Target, a bacterial DUF2283 domain-containing protein: MNEITLTIHADEGHGWLYITNEQMVEYGLSKDDFSKFSYYDDEGVYAEEDVDASKVIDAVTNKGISIAFEEIAVEGLSPIRELKRTGS
Starting antibody Fv, VH then VL: VH: QVQLVQSGAEVRKPGASVTVSCKTSGYTFTKHSIVWVRQAPGQGLEWMGVIKKFSPIKYFAQKFKGRVTLTRDTSTSTVFMELSSLRSDDTAIYYCARTQFVIVGDYIHNVIDFWGQGTLVTVSS VL: DIVMTQSPLSLPVTPGEAASISCRSSQSILDNDGVNVLDWYLQKPGQSPQLLIYLASNRFTGVPHRFSGSGSGTEFTLKISRVEAEDVGVYYCMQGLGKHTFGQGTKVEIK

Backbone model:
């Protein structure tokens, strides 16, 4: 019956849904579940909007939890694109 | 079967606003973005803007910024396009269309794979 | 904005004849990952547009093999090896690297 807030990060070309390492453990996910199109930092994964974000959304909603989305958008290219990729 | 069904033709006077609706079915509404494209009589296609899939993110062609508002109602799987401060050169068929991602090598791209039937908006004094 | 220029604007053809449509961009649309972000659409008379080719050379599902796309950087070509009556309509290129823009269209018609 609970709701969590997840952040969508975007630039003009692409978007990523952020999930923390702690949230991944809670929802049964790991970095290995994400494709080469996503990125990570020390605290979590930026799940690519077309291929990987649904894995996050499905994992959360399958536990009966609703998601509210916040948005952080930047002009030009996101610094997320300079991070290390998952799935490689 | 994927369908995008648009609201009917509209007639407006210059200076008014118009809203075109786009009701979708046959797919998971929040997994695809909706693009709006218009076509003036005897003219080519003109990309107007997009409302991104599960997020509140919207992008618009520079020409339409400040005049176009895109909204959605997830409970009815419907997208709305409002064009304000209408001029006679806004007379056109307005299309909503769905995107679908495709992958080539390491690149993800979004194509427009299903289109609505179009809505004629006529602006005349 | 990236301007897309098509030529010719009108292309009368005899059925069975090959057809070639050119699309030029005002700046390179080759992405940093080596992909040309150009799609081709066909609008048949009285119909909504339909996708033919994506990322310069990839045929979309169900598109006949007589359609092929090529090109890179700023110069792109759509070819129809043998035009059929059902291929009449207006062909548009669209770039998606920056903000999306269509070419002005090429009308293919039977003469």
């Amino acid at each position: 019956m609970n709701e969590i807030t997840l952040t969508i990060h975007a630039d003009e070309g692409h978007g990523w849904l952020y999930i923390t390492n702690e949230q991944m453990v809670e929802y049964g996910l790991s970095k290995d579940d994400f494709s080469k199109f996503s990125y990570y930092d020390d605290e979590g994964v930026y799940a690519e909007e077309d291929v990987d974000a649904s894995k996050v959304i499905d994992a959360v909603t399958n536990k009966g939890i609703s998601i509210a989305f916040e948005e952080i958008a930047v002009e030009g290219l996101s610094p997320i694109r300079e991070l290390k990729r998952t799935g490689s | 079967q994927v369908q995008l069904v648009q609201s009917g033709a509209e007639v407006r006077k210059p200076g008014a606003s118009v809203t075109v609706s786009c009701k979708t079915s046959g797919y998971t509404f929040t997994k695809h973005s909706i693009v709006w494209v218009r076509q003036a009589p005897g003219q080519g296609l003109e990309w107007m803007g997009v409302i991104k899939k599960f997020s509140p993110i919207k992008y618009f062609a520079q020409k339409f910024k400040g005049r176009v508002t895109l909204t959605r109602d997830t409970s009815t799987s419907t997208v709305f396009m409002e064009l304000s401060s209408l001029r006679s050169d806004d007379t056109a068929i307005y299309y909503c269309a769905r995107t679908q991602f495709v992958i080539v090598g390491d690149y993800i791209h979004n194509v427009i794979d299903f289109w609505g039937q179009g809505t004629l908006v006529t602006v005349s004094s | 904005d990236i301007v897309m220029t098509q030529s010719p604007l009108s292309l009368p053809v005899t059925p069975g004849e090959a057809a070639s449509i050119s699309c030029r961009s005002s700046q390179s649309i080759l992405d940093n990952d080596g992909v040309n972000v150009l799609d081709w659409y066909l609008q048949k008379p009285g119909q909504s547009p339909q996708l033919l080719i994506y990322l310069a050379s990839n045929r979309f599902t169900g598109v006949p093999h007589r359609f092929s796309g090529s090109g890179s950087g700023t110069e792109f070509t759509l070819k129809i090896s043998r035009v059929e009556a059902e291929d009449v309509g207006v062909y548009y290129c669209m770039q998606g690297l920056g903000k999306h823009t269509f070419g002005q269209g090429t009308k293919v018609e039977i003469k």

Binder residues carry the prefix H: (heavy chain) or L: (light chain), and residues without a prefix belong to the target. Numbering simply counts along each chain. Every structure and every binding outcome on this page is computed; none of it is measured.

The site is mostly acidic, with greasy patches and a little positive charge. E48, E49 and D50 form one acidic run, and D11 and E71 lie on neighbouring strands. I8, A53, I57 and F69 make a hydrophobic patch, F37 offers an aromatic surface, and K36 supplies a positive charge. In the starting model, CDR-H2 sets H:K52 against E49 and H:K53 against D50 as salt bridges, while H:F54 covers the hydrophobic patch. H:I57 sits on I8 and E71, and the H:Y59 side chain hydrogen-bonds to the backbone of D11. From CDR-H3, H:F101 rests on D50 and V51, H:I103 on F37, and H:I108 on H14, F37, E48 and D50. H:D106 pairs with K36, and H:N110 hydrogen-bonds to D50. Each round below is compared with the incumbent, the best design so far.

Round 1 edits two loops at once, H:K53Y in CDR-H2 and H:I108R in CDR-H3. The predicted grip of the double variant on the target loosens, so the start stays the incumbent. H:K53 gives up its salt bridge with D50, and H:Y53 hydrogen-bonds to the backbone of E49 instead. H:R108 still touches F37 and gains salt bridges with E48 and D50 and a hydrogen bond to H14. On paper that is a richer set of contacts, so they don't explain the loss, and the pair can't be split.

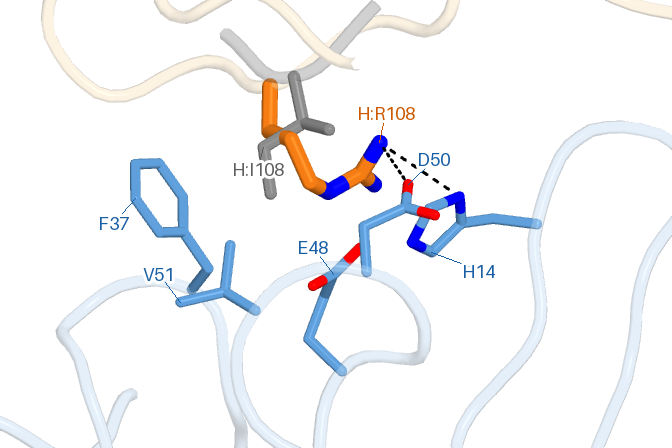
H:I108R beside H14, F37, E48, D50 and V51, with the old side chain in gray, the new one in orange and the target in blue. Here and below, any dashes link polar atoms that lie close in one sampled model; the description keeps to bonds found in a majority of the models.

Round 2 makes the edit H:K31S in CDR-H1. The annotation reads: probably a neutral change, and the incumbent stays. H:K31 only grazes S54 and D58, and H:S31 has no steady contact with the target. Elsewhere, L:K99 picks up salt bridges with E12 and E75. A likely reason for the flat result is that the lysine has little contact to lose.

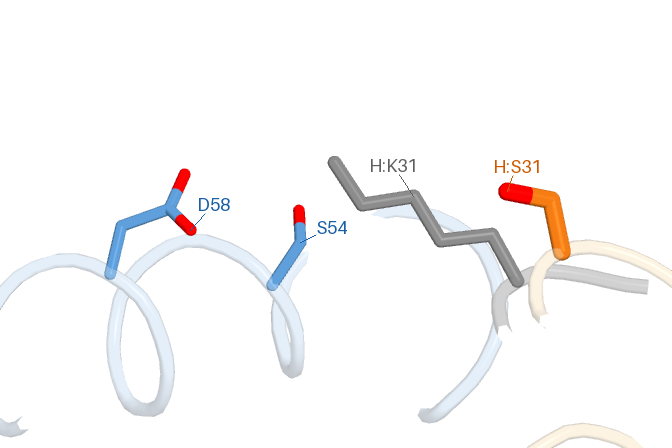
H:K31S near S54 and D58.

Round 3 makes the edit H:Y107L in CDR-H3. From what the model says, it likely has no effect on binding, and the incumbent stays. H:Y107 makes only a faint contact with F37, which the smaller leucine drops, and nearby H:I108 loses its contact with H14. The old tyrosine seems to contribute little here, despite being aromatic and close to another aromatic residue.

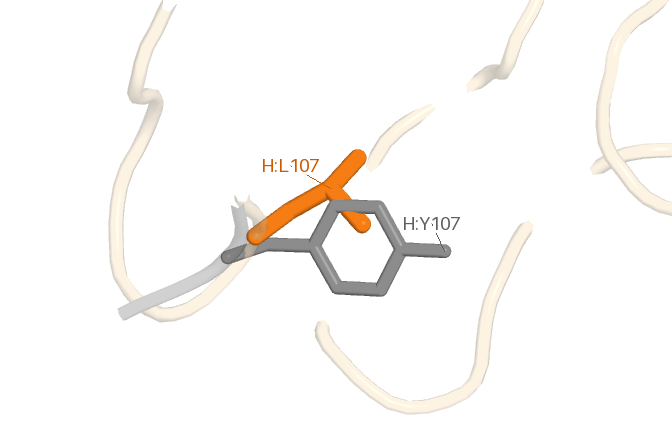
H:Y107L, with no target residue close enough to be drawn.

Round 4 combines H:S55K in CDR-H2 with H:N110Y in CDR-H3. If both are engineered into this binder, the target is expected to find it an unchanged partner, so the incumbent stays. H:S55 touches I8, and H:K55 covers I8 and E71. H:Y110 keeps the hydrogen bond to D50, adds one to E49 and lies against H14. H:K53 also gains a salt bridge with E49. Against that, H:F54 loses A53, H:F101 loses V51 and H:I108 loses D50. Gains and losses may simply cancel.

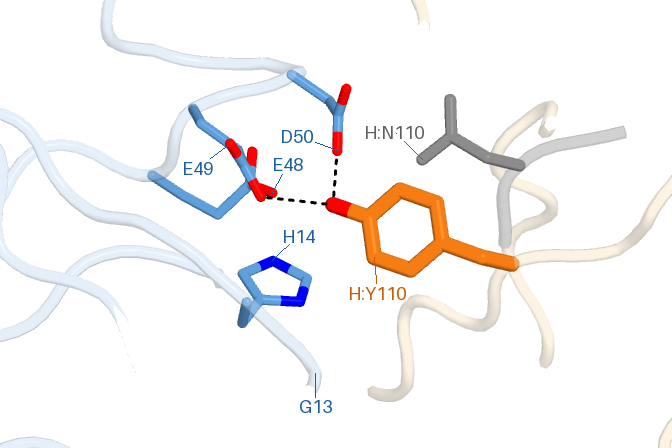
H:N110Y among G13, H14, E48, E49 and D50.

Round 5 makes the edit H:F54Y in CDR-H2. It is evaluated for its predicted effect on binding, and the call is neutral; the incumbent stays. H:F54 spreads over I8, E49, A53, I57 and F69, while H:Y54 keeps only A53 and I57. Tyrosine is still aromatic, which may be enough to hold the patch, though the contact list alone would suggest a loss.

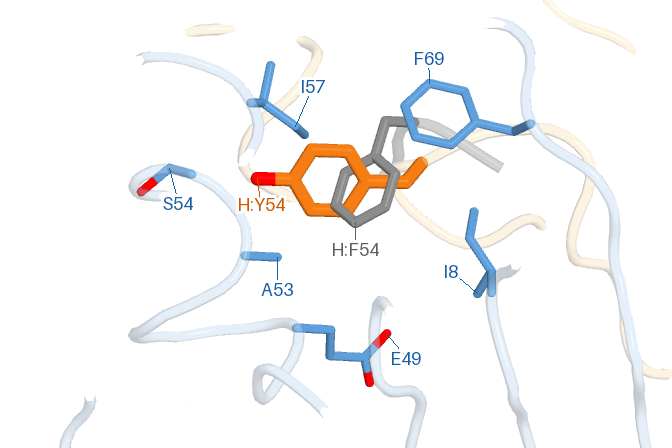
H:F54Y over I8, E49, A53, S54, I57 and F69.

Round 6 puts H:I108V and H:N110H together in CDR-H3. The predicted grip of this variant loosens, and the incumbent stays. H:V108 keeps all four contacts of the isoleucine: H14, F37, E48 and D50. H:H110 keeps the hydrogen bond to D50 and adds contact with H14. H:K65 and L:D33 gain salt bridges with E75 and R85, while H:F101 loses V51. These contacts don't account for the drop, and neither edit can be blamed from this round.

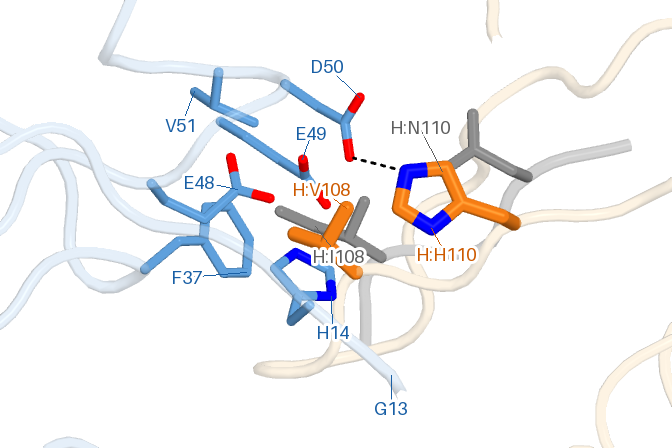
H:I108V and H:N110H near H14, F37, E48, E49 and D50.

Round 7 combines H:F54L and H:I57V, both in CDR-H2. The annotation reads: probably a neutral change, with the incumbent kept. H:L54 holds on to E49 alone out of the five residues the phenylalanine covers. H:V57 keeps I8 and E71, as the isoleucine does, and H:K53 adds contact with D50. Leucine is smaller than phenylalanine, which fits its shorter reach, but the model charges no clear price for the pair.

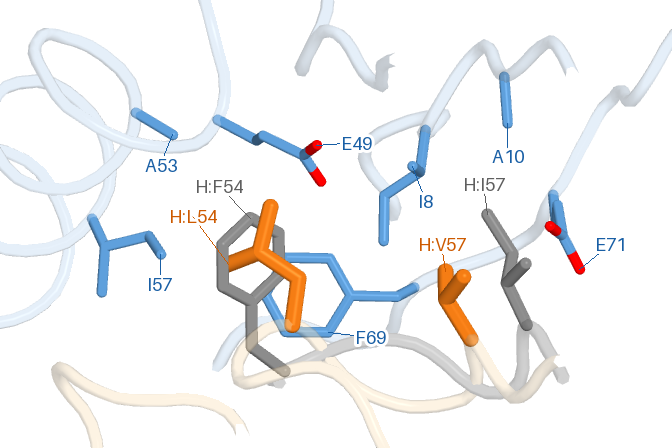
H:F54L and H:I57V near I8, A10, E49, A53, I57, F69 and E71.

Round 8 combines H:Y59R in CDR-H2 with H:D106A in CDR-H3. From what the model says, the pair likely has no effect on binding, and the incumbent stays. H:Y59 gives up its hydrogen bond to the backbone of D11, and H:R59 forms a salt bridge with E71. H:D106 gives up its salt bridge with K36, leaving H:A106 with faint contacts to F37 and R85. One charge pair appears as another goes, which may be why the result is level.

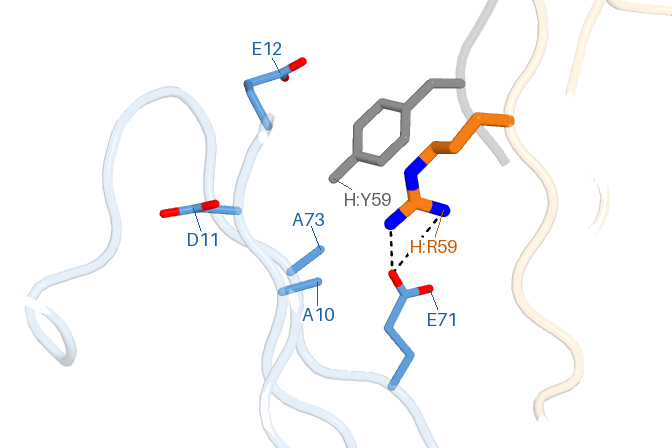
H:Y59R near A10, D11, E12, E71 and A73.

Round 9 combines H:F101W and H:I108V in CDR-H3. If both are engineered in, the target is predicted to find the binder a looser partner, and the incumbent stays. H:W101 keeps the D50 and V51 contacts of the phenylalanine. H:V108 keeps those of the isoleucine and adds V51, and the backbone of H:G105 gains a hydrogen bond to K36. Nothing in the contacts explains the loss, and the edits are not separated.

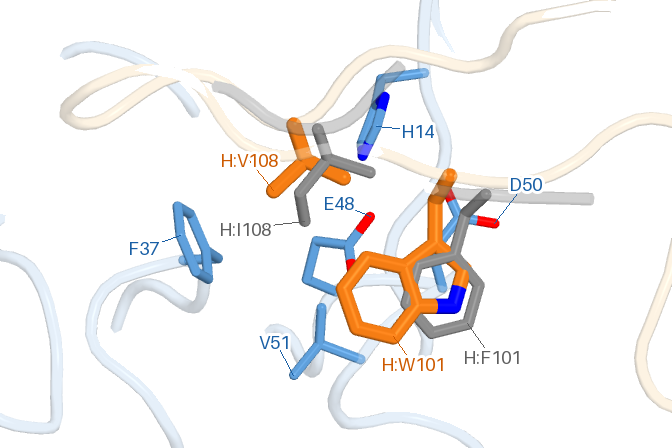
H:F101W and H:I108V near H14, F37, E48, D50 and V51.

Round 10 combines H:K52R and H:S55G in CDR-H2. The pair is evaluated for its predicted effect on binding, and the call is favorable: this design becomes the incumbent. H:R52 keeps the salt bridge with E49, and its side chain also hydrogen-bonds to the backbone of D11 and rests on H14. H:G55 gives up most of the serine's contact with I8. L:K99 gains a salt bridge with E12. Arginine keeps lysine's charge and can make more hydrogen bonds, a plausible source of the gain, though the pair is untested apart.

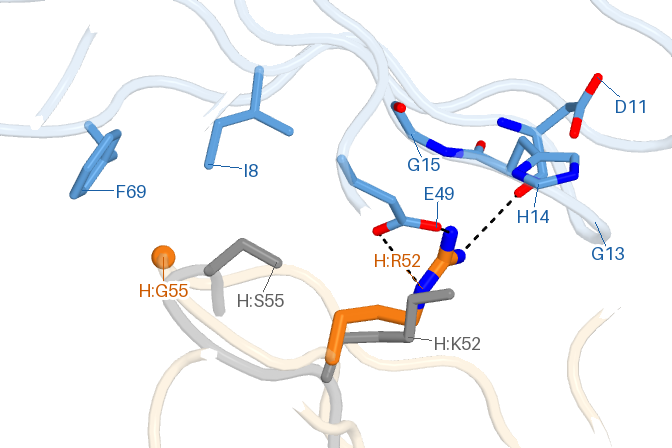
H:K52R and H:S55G near I8, D11, G13, H14, G15, E49 and F69.

Round 11 makes the edit H:I57V in CDR-H2. The predicted grip of the variant on the target tightens, and it becomes the incumbent. H:I57 now lies on I8, A10 and E71, and H:V57 keeps all three while its backbone gains a hydrogen bond to E71. The slimmer side chain may let the backbone settle closer without giving up the greasy contact.

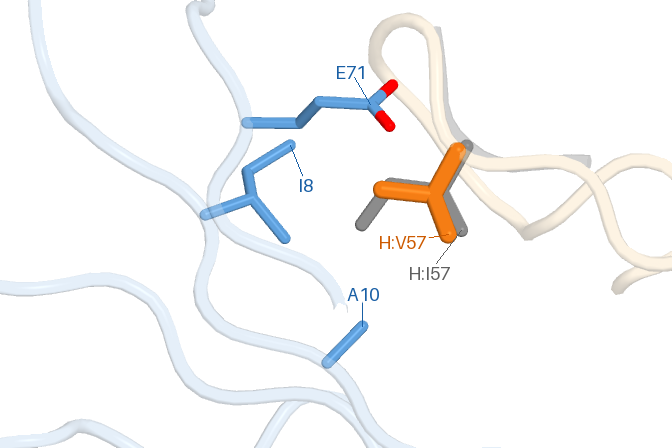
H:I57V against I8, A10 and E71.

Round 12 combines H:I108V in CDR-H3 with L:G98L in CDR-L3. The annotation reads: probably a better binder, and this design becomes the incumbent. L:G98 only brushes E12, whereas L:L98 covers E12, G76 and L77, and neighbouring L:L97 also reaches L77. H:V108 keeps H14, F37 and E48 and adds D50, but the isoleucine's backbone hydrogen bond to H14 goes. L:D33 gains a salt bridge with R85. L:K99 trades its salt bridge with E12 for a backbone-to-backbone hydrogen bond, and H:R52 loses its salt bridge with E49. The new greasy contact with L77 is a plausible help, but credit belongs to the pair.

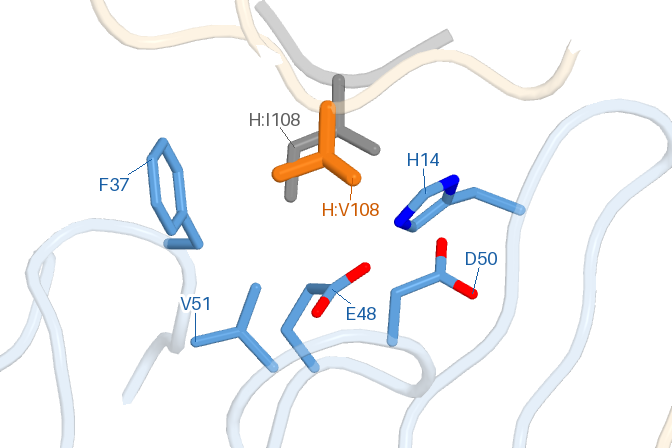
H:I108V near H14, F37, E48, D50 and V51.

Round 13 makes the edit H:N110H in CDR-H3. From what the model says, it likely diminishes binding, and by a large margin; the incumbent stays. H:H110 keeps the hydrogen bond to D50, adds one to the backbone of G13 and touches H14. In CDR-H2, however, H:F54 loses A53 and F69, and H:V57 loses I8. That lost greasy contact may contribute, but it hardly explains so large a drop.

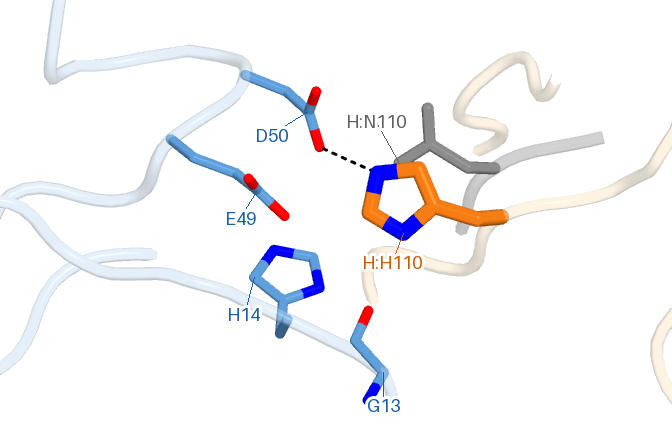
H:N110H near G13, H14, E49 and D50.

Round 14 makes the edit L:N32T in CDR-L1. If it is engineered into this binder, the target is expected to find it an unchanged partner, and the incumbent stays. L:N32 has only a faint contact with E82, and L:T32 has none that lasts. Both side chains are small and polar, and this spot seems to sit at the margin of the interface.

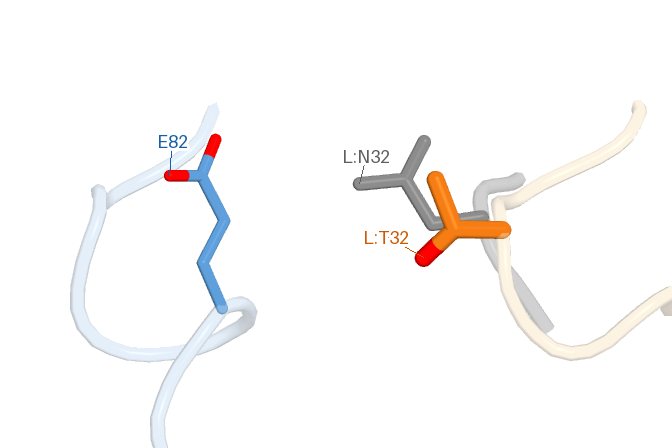
L:N32T near E82.

Round 15 makes the edit H:N110R in CDR-H3. It is evaluated for its predicted effect on binding, and the call is strongly unfavorable; the incumbent stays. H:R110 swaps the asparagine's hydrogen bond to D50 for salt bridges with E49 and D50. Meanwhile H:R52 regains its salt bridge with E49 but loses its hydrogen bonds to the backbones of D11 and H14. Opposite charges meet, yet the prediction falls sharply, so local charge pairing is a poor guide at this position.

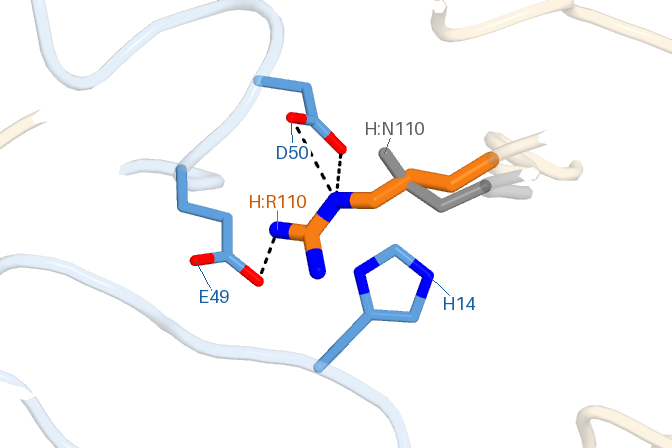
H:N110R near H14, E49 and D50.

The best design overall is the round 12 incumbent, which carries H:K52R, H:S55G, H:I57V, H:I108V and L:G98L. It is predicted to be far better than the start, and the model is confident of its interface. Final sequence: VH: QVQLVQSGAEVRKPGASVTVSCKTSGYTFTKHSIVWVRQAPGQGLEWMGVIRKFGPVKYFAQKFKGRVTLTRDTSTSTVFMELSSLRSDDTAIYYCARTQFVIVGDYVHNVIDFWGQGTLVTVSS VL: DIVMTQSPLSLPVTPGEAASISCRSSQSILDNDGVNVLDWYLQKPGQSPQLLIYLASNRFTGVPHRFSGSGSGTEFTLKISRVEAEDVGVYYCMQGLLKHTFGQGTKVEIK

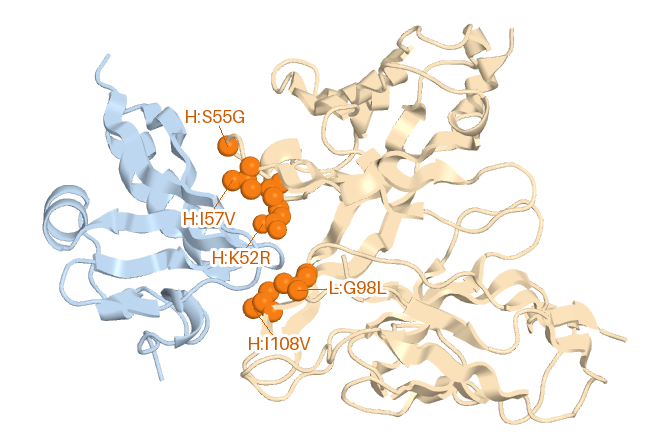
The whole final complex, target in pale blue and binder in pale orange, with the side chains that differ from the start as orange spheres.

What the predictions favor for this target is a positive, hydrogen-bonding CDR-H2 beside a greasy one. Arginine at H:52 reaches the backbones of D11, E12 and H14, and H:K53 pairs with E49 and D50; arginine's benefit is seen only together with H:S55G. Position H:54 wants a hydrophobic or aromatic side chain over I8, A53 and F69, with some freedom, since tyrosine is neutral alone and leucine is neutral alongside H:I57V. Valine at H:57 is the clearest single gain, lying on I8, A10 and E71.

In CDR-H3, the predictions favor keeping asparagine at H:110 near D50. Histidine and arginine are each far worse there on the improved design, while tyrosine is neutral on the start, paired with H:S55K. H:F101 and H:I103 supply aromatic and greasy contact with V51 and F37, and H:D106 answers K36, though losing that pair goes unpunished alongside H:Y59R. Valine at H:108 sits in the best design but also in two weaker pairs, so its own value stays open; arginine there appears only in a losing pair. On the light chain, a greasy residue at L:98 against L77 looks useful, again with shared credit, and L:D33 can pair with R85. The broader caution is that extra salt bridges with the acidic run don't reliably bring a better prediction.